# Mutating a nanobody against a bacterial biotin/lipoyl-binding protein

Target, a bacterial biotin/lipoyl-binding protein: MHDIKIPKMGQSTVEVDLAKWLVKAGDRVEKGTVLAEVESEKVTLEIESDVAGVVDALLVGENEATEVGVVICRIQPD

Starting nanobody, numbered sequentially along the chain: QVQLQESGGGLVQAGESLRLSCAASGGTSSIDVMGWFRQAPGKEREFVASIAVGGGWTYAMDFVKGRFTISRDNSKNTLYLQMNSLKPEDTAVYYCAARREDTAGDDEEEYDYWGQGTQVTVSS

All structures and outcomes here are computed, not measured, with each effect inferred by comparing predicted interfaces.

## 1. D102G/G105V

In the nanobody's CDR3, D102 just brushes target K8, and G105 grazes target G10. The D102G/G105V variant is predicted to perform far worse than its parent, the best design so far.

V105 packs against target M9, but G102 makes no lasting contact. Nanobody T103 loses target K8 and M9, and A104 loses its backbone hydrogen bond to target K8. The loop probably shifts, though either mutation could be responsible. The parent stays.

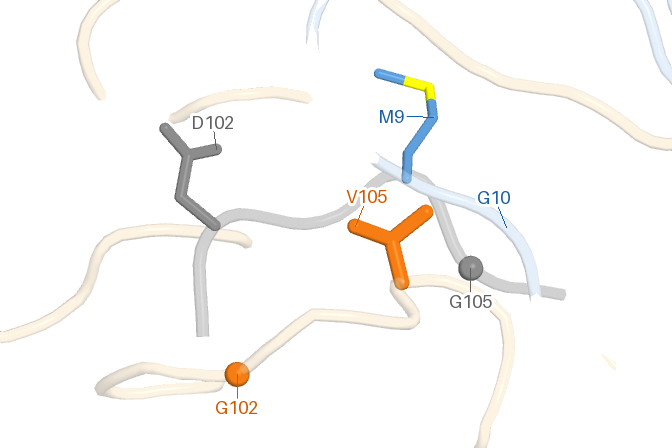
D102G/G105V beside target M9 and G10, with old side chains gray, new ones orange and target residues blue. Each close-up shows one of several predicted models, with close polar atoms joined by dashes; a bond that most other predictions lack is treated as absent in the text.

## 2. T58S/D102R

CDR2's T58 hydrogen-bonds to target E46, both backbone to backbone and through a side chain, while D102 lightly touches target K8. The T58S/D102R variant is modelled as a much worse binder than the parent.

No reliable pose emerges. Serine lacks threonine's strand-favoring branch, and arginine brings positive charge near a target lysine, so either might hurt. Neither is kept.

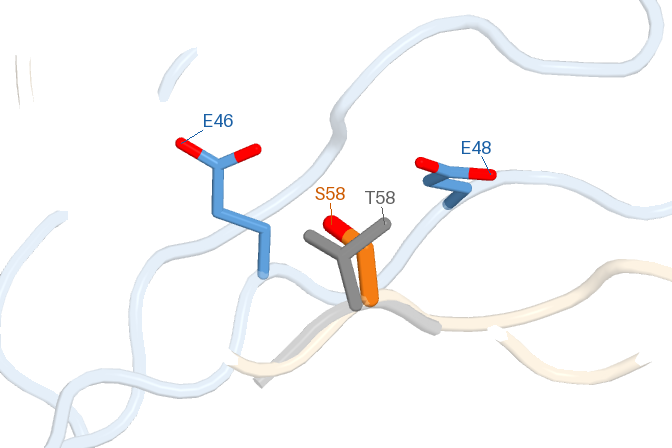
T58S with target E46 and E48.

## 3. W57L

W57, in CDR2, lies against target P7 and L45. Grafting W57L onto the parent is expected to loosen its grip greatly.

The variant cannot be placed with confidence. Leucine is still hydrophobic, so the likely problem is losing the broad, flat ring that covers the target's proline and leucine. Tryptophan stays.

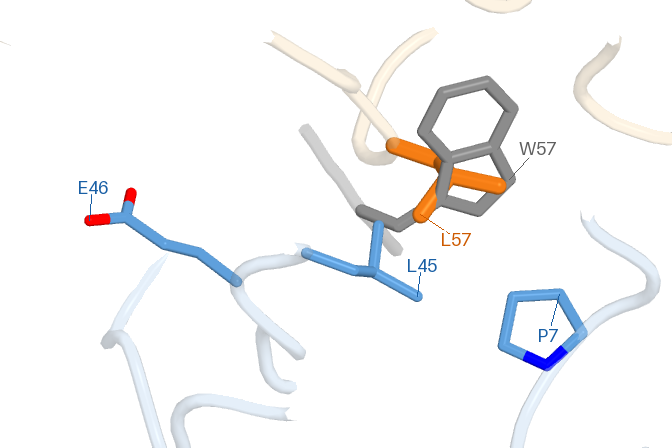
W57L with target P7, L45 and E46.

## 4. T103V

CDR3's T103 rests on target K8 and M9. Applied to the parent, T103V favors predicted binding.

V103 keeps those partners, although neighboring A104 stops packing on target M9. Valine has threonine's shape with a methyl replacing the hydroxyl, which plausibly suits methionine and the greasy stem of lysine. This variant becomes the parent.

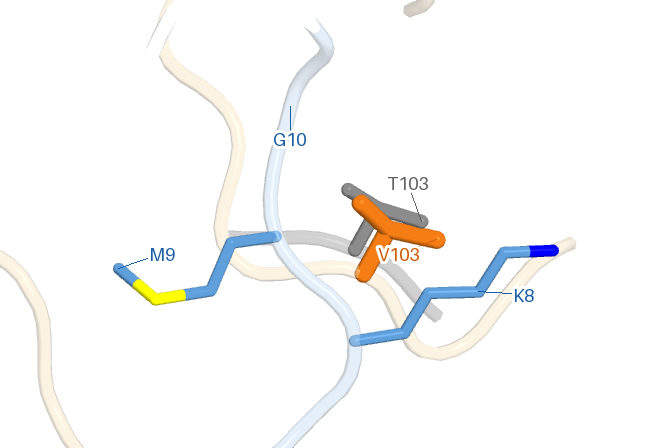
T103V with target K8, M9 and G10.

## 5. E109D

E109 sits in CDR3 without a lasting target contact. Compared with the parent, the E109D variant's computed binding is about equivalent.

D109 makes no lasting contact either. Shortening a side chain away from the interface while keeping its charge apparently matters little. The parent keeps E109.

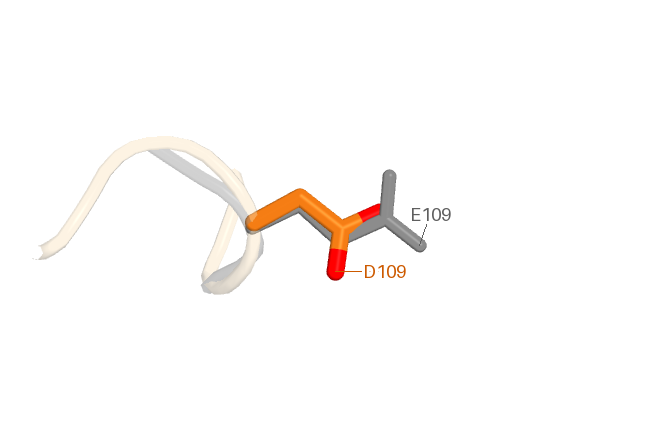
E109D, with no target residue near enough to draw.

## 6. G54N/Y59R

In CDR2, G54 has no persistent partner, while Y59 packs against target M9, V43 and L45. The G54N/Y59R variant is predicted to perform worse than the parent.

N54 finds no partner, and R59 keeps target V43 and L45 but loses M9. Nanobody A104 regains packing on target M9 while losing its backbone bond to target G10. A charged side chain probably suits this hydrophobic patch less than a ring, though G54N may contribute. Both are dropped.

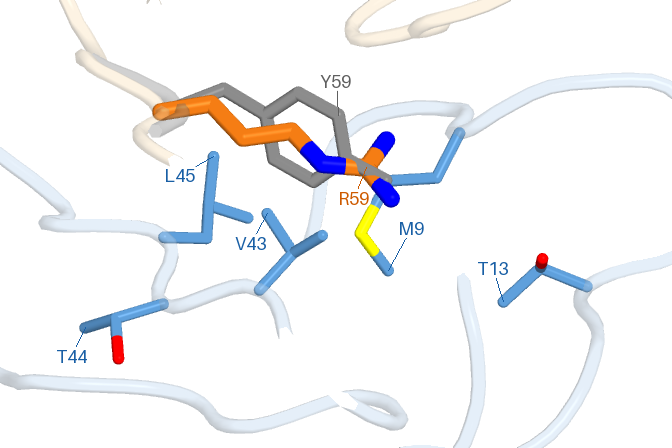
Y59R with target M9, T13, V43, T44 and L45.

## 7. A104I

CDR3's A104 makes backbone hydrogen bonds with target K8 and G10. The A104I variant is modelled as a worse binder than the parent.

I104 keeps the bonds and adds packing on target P7, M9 and L45, but nanobody Y59 loses target M9. Isoleucine may be crowding a patch that CDR2 already covers, so extra contacts need not help. Alanine stays.

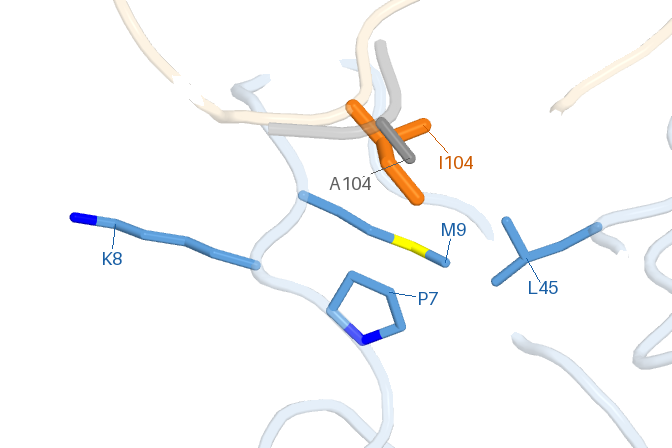
A104I with target P7, K8, M9 and L45.

## 8. G55E

G55, in CDR2, has no consistent contact with the target. Grafting G55E onto the parent sharply weakens its predicted grip.

There is no trustworthy pose to explain this. The loop may need a backbone shape that glycine allows, or glutamate may be repelled by nearby target D50. The parent is unchanged.

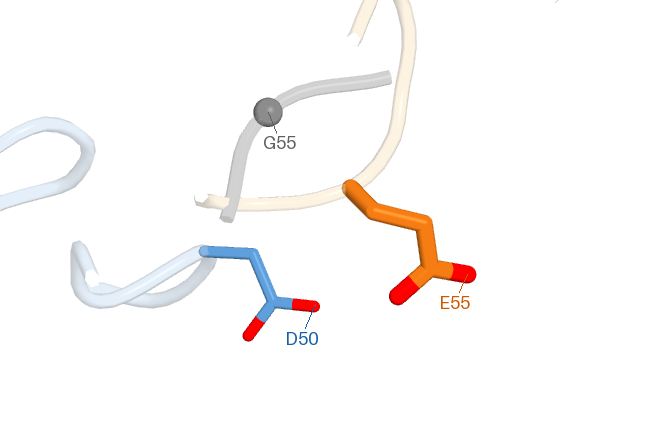
G55E with target D50.

## 9. D102E/A104Q

D102 grazes target K8, and A104 pairs its backbone with target K8 and G10. Applied to the parent, D102E/A104Q is predicted to disfavor binding strongly.

E102 has no stable partner. Q104 packs on target M9 and keeps the bond to G10, but loses the one to K8. As with isoleucine, a larger residue at 104 may fit poorly, though D102E could share the blame. Neither is carried forward.

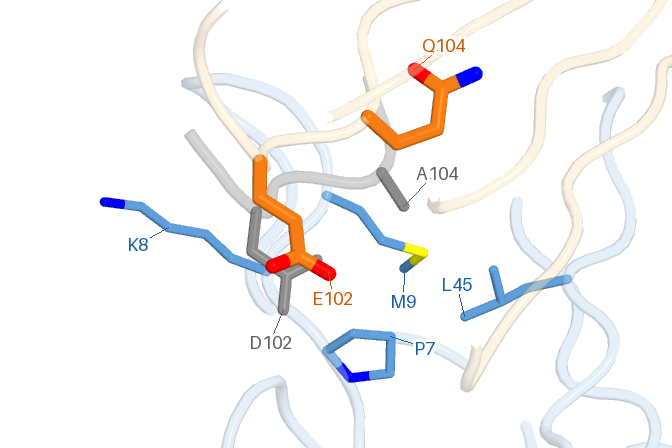
D102E/A104Q with target P7, K8, M9 and L45.

## 10. D102N/G105T

D102 and G105 make only glancing contact with target K8 and G10, respectively. Set against the parent, the D102N/G105T variant's computed binding comes out better.

N102 and T105 touch those residues just as lightly. Elsewhere in the nanobody, E110 gains a hydrogen bond to the backbone of target Q11, Y59 adds packing on target T44, and framework M61 loses target V43.

The benefit looks indirect, perhaps a better-seated CDR3. Asparagine preserves aspartate's shape, unlike the glycine, arginine and glutamate tried earlier, and threonine is a polar counterpart of the valine tried at 105. Neither mutation can be credited alone, and both join T103V in the new parent.

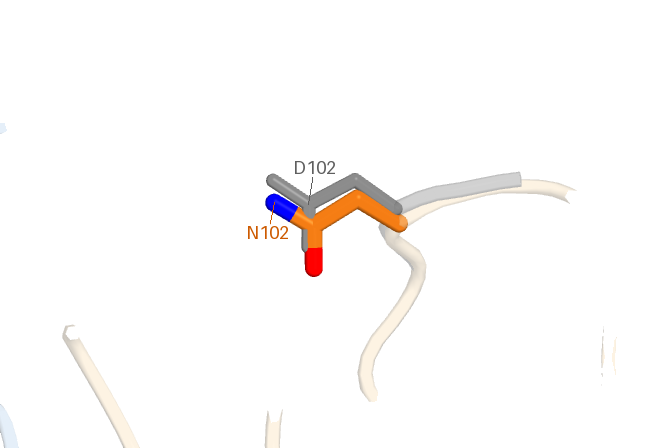
D102N, with no target residue within drawing range.

## 11. E110Y

CDR3's E110 hydrogen-bonds to the backbone of target Q11. The E110Y variant is expected to perform worse than the parent.

Y110 only skims target G10. Nanobody Y59 loses target T44, while M61 recovers target V43. A carboxylate is a good acceptor for a backbone NH, and the bulky ring apparently cannot replace it. Glutamate stays.

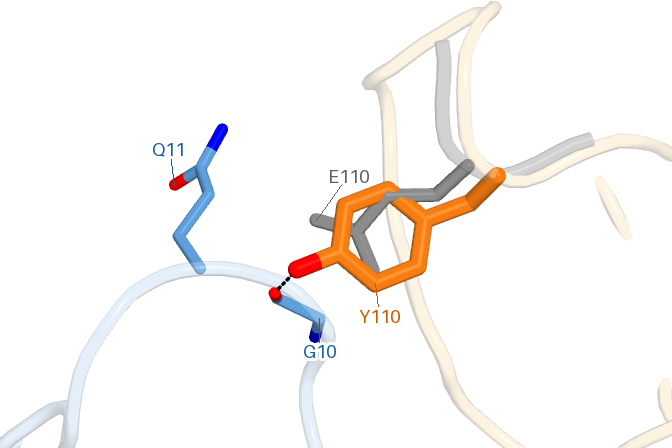
E110Y with target G10 and Q11.

## 12. W57R

W57 covers target P7 and L45. The W57R variant is predicted to be a far worse binder than the parent.

As with leucine, no dependable pose is found. Arginine might seem suited to nearby target E46 and E48, but both substitutions suggest that this spot needs a large aromatic surface. W57 is retained.

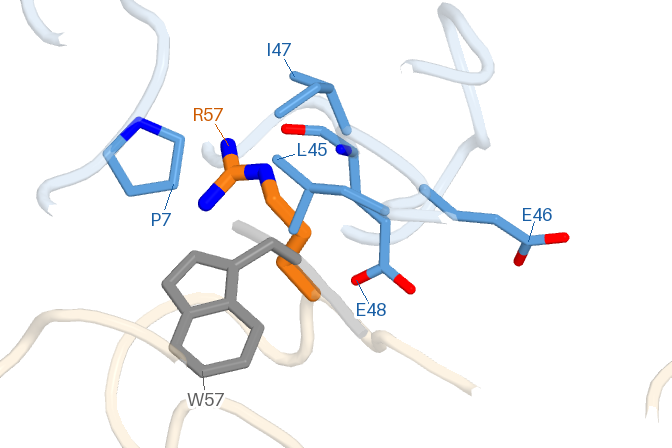
W57R laid onto the earlier design's pose, with target P7, L45, E46, I47 and E48.

## 13. G56S/T58S

CDR2's G56 and T58 pair their backbones with target E48 and E46, respectively, and T58 also bonds to E46 through a side chain. Grafting G56S/T58S onto the parent loosens its modelled grip.

The serines preserve these bonds, but nanobody Y59 loses target T44. The contacts explain little here. Threonine's branch may steady the strand, or position 56 may prefer glycine's freedom. The parent stands.

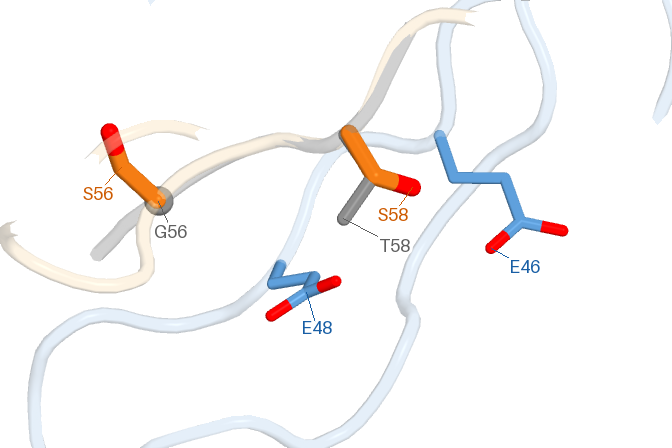
G56S/T58S with target E46 and E48.

## 14. D106L/E110L

In CDR3, D106 brushes target S12 and V43, and E110 bonds to the backbone of target Q11. Applied to the parent, D106L/E110L disfavors predicted binding.

L106 only grazes target V43, and L110 has no lasting contact. Framework F47 and M61 gain packing on target V43, evidently without compensating. Losing the Q11 bond is a plausible cause, matching E110Y, though D106L is never tested alone. Both are discarded.

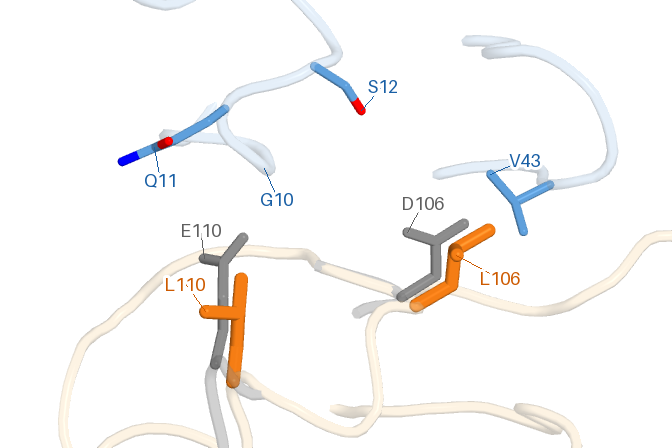
D106L/E110L with target G10, Q11, S12 and V43.

## 15. Y59H

Y59 now packs against target M9, V43, T44 and L45. Compared with the parent, the Y59H variant's computed binding is worse.

H59 keeps only target V43 and L45. Nanobody F47 and M61 pick up target V43, but CDR3's E101 loses a salt bridge with target K8. Histidine, like arginine, misses target M9, suggesting that tyrosine's larger, less polar ring is what spans the patch. Tyrosine stays.

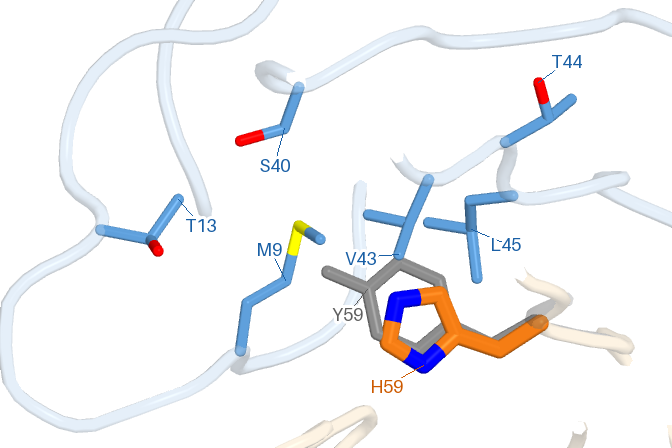
Y59H with target M9, T13, S40, V43, T44 and L45.

## 16. A104I

A104, now in a loop carrying N102 and T105, still bonds to the backbone of target K8 and G10. Here the A104I variant is predicted to perform far worse than the parent.

I104 again keeps the bonds and packs on target P7, M9 and L45. Nanobody Y59 loses target M9 and T44, and E101 loses its salt bridge with target K8. Framework M61 gains target V43, and K65 gains a salt bridge with target E39. Crowding again seems likely, and alanine is kept.

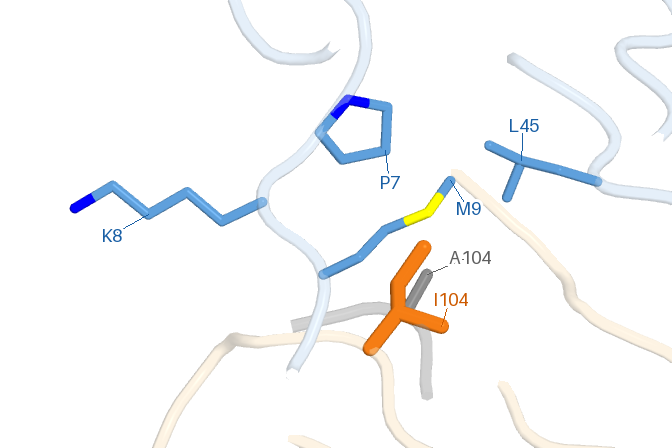
A104I with target P7, K8, M9 and L45.

## 17. T58W

T58 holds target E46 through backbone and side-chain hydrogen bonding. The T58W variant is modelled as a much worse binder than the parent.

W58 keeps the backbone bond, packs on target E46 and E48, and trades the side-chain bond with E46 for one with E48. Meanwhile, nanobody Y59 loses target T44, M61 loses target K42, and E110 loses target Q11. The bulky ring probably nudges the whole nanobody out of position. Threonine stays.

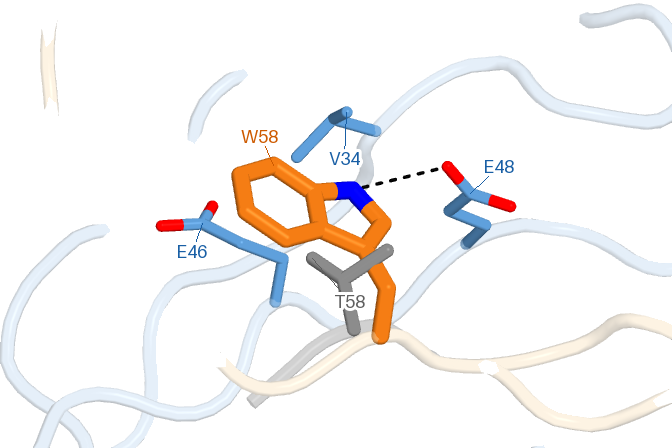
T58W with target V34, E46 and E48.

## What this target wants

The best design carries D102N/T103V/G105T. It has a confidently modelled interface and is predicted to bind far better than the start.

Final sequence: QVQLQESGGGLVQAGESLRLSCAASGGTSSIDVMGWFRQAPGKEREFVASIAVGGGWTYAMDFVKGRFTISRDNSKNTLYLQMNSLKPEDTAVYYCAARRENVATDDEEEYDYWGQGTQVTVSS

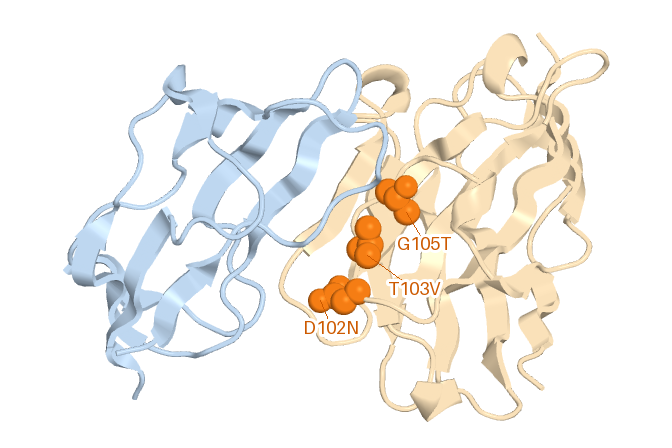
The whole final complex, with the target pale blue, the nanobody pale orange and side chains that differ from the start as orange spheres.

The predictions favor a nanobody that pairs with the edge of a target strand. The backbones of G56, T58, A60 and D62 bond to target E48, E46, T44 and K42, respectively. Framework M61 and D62 also pack on target K42, and K65 forms a salt bridge with target E37, although these framework positions were never varied.

In CDR2, the predictions favor large aromatics on the hydrophobic patch: W57 over target P7 and L45, and Y59 across target M9, V43, T44 and L45. Position 58 does best with a compact, branched, polar threonine, and glycines remain the safest choice at 54 to 56.

In CDR3, they favor a small hydrophobic V103 against target K8 and M9, and a small A104 whose backbone bonds to target K8 and G10. Glutamates at 101 and 110 engage target K8 and the Q11 backbone, while N102 and T105 are supported only as a pair.

The predictions argue against replacing either aromatic with a smaller or charged residue, adding bulk at 58 or 104, putting an acid at 55, or swapping E110 for a hydrophobic residue. On this target, new contacts often come at the expense of existing ones.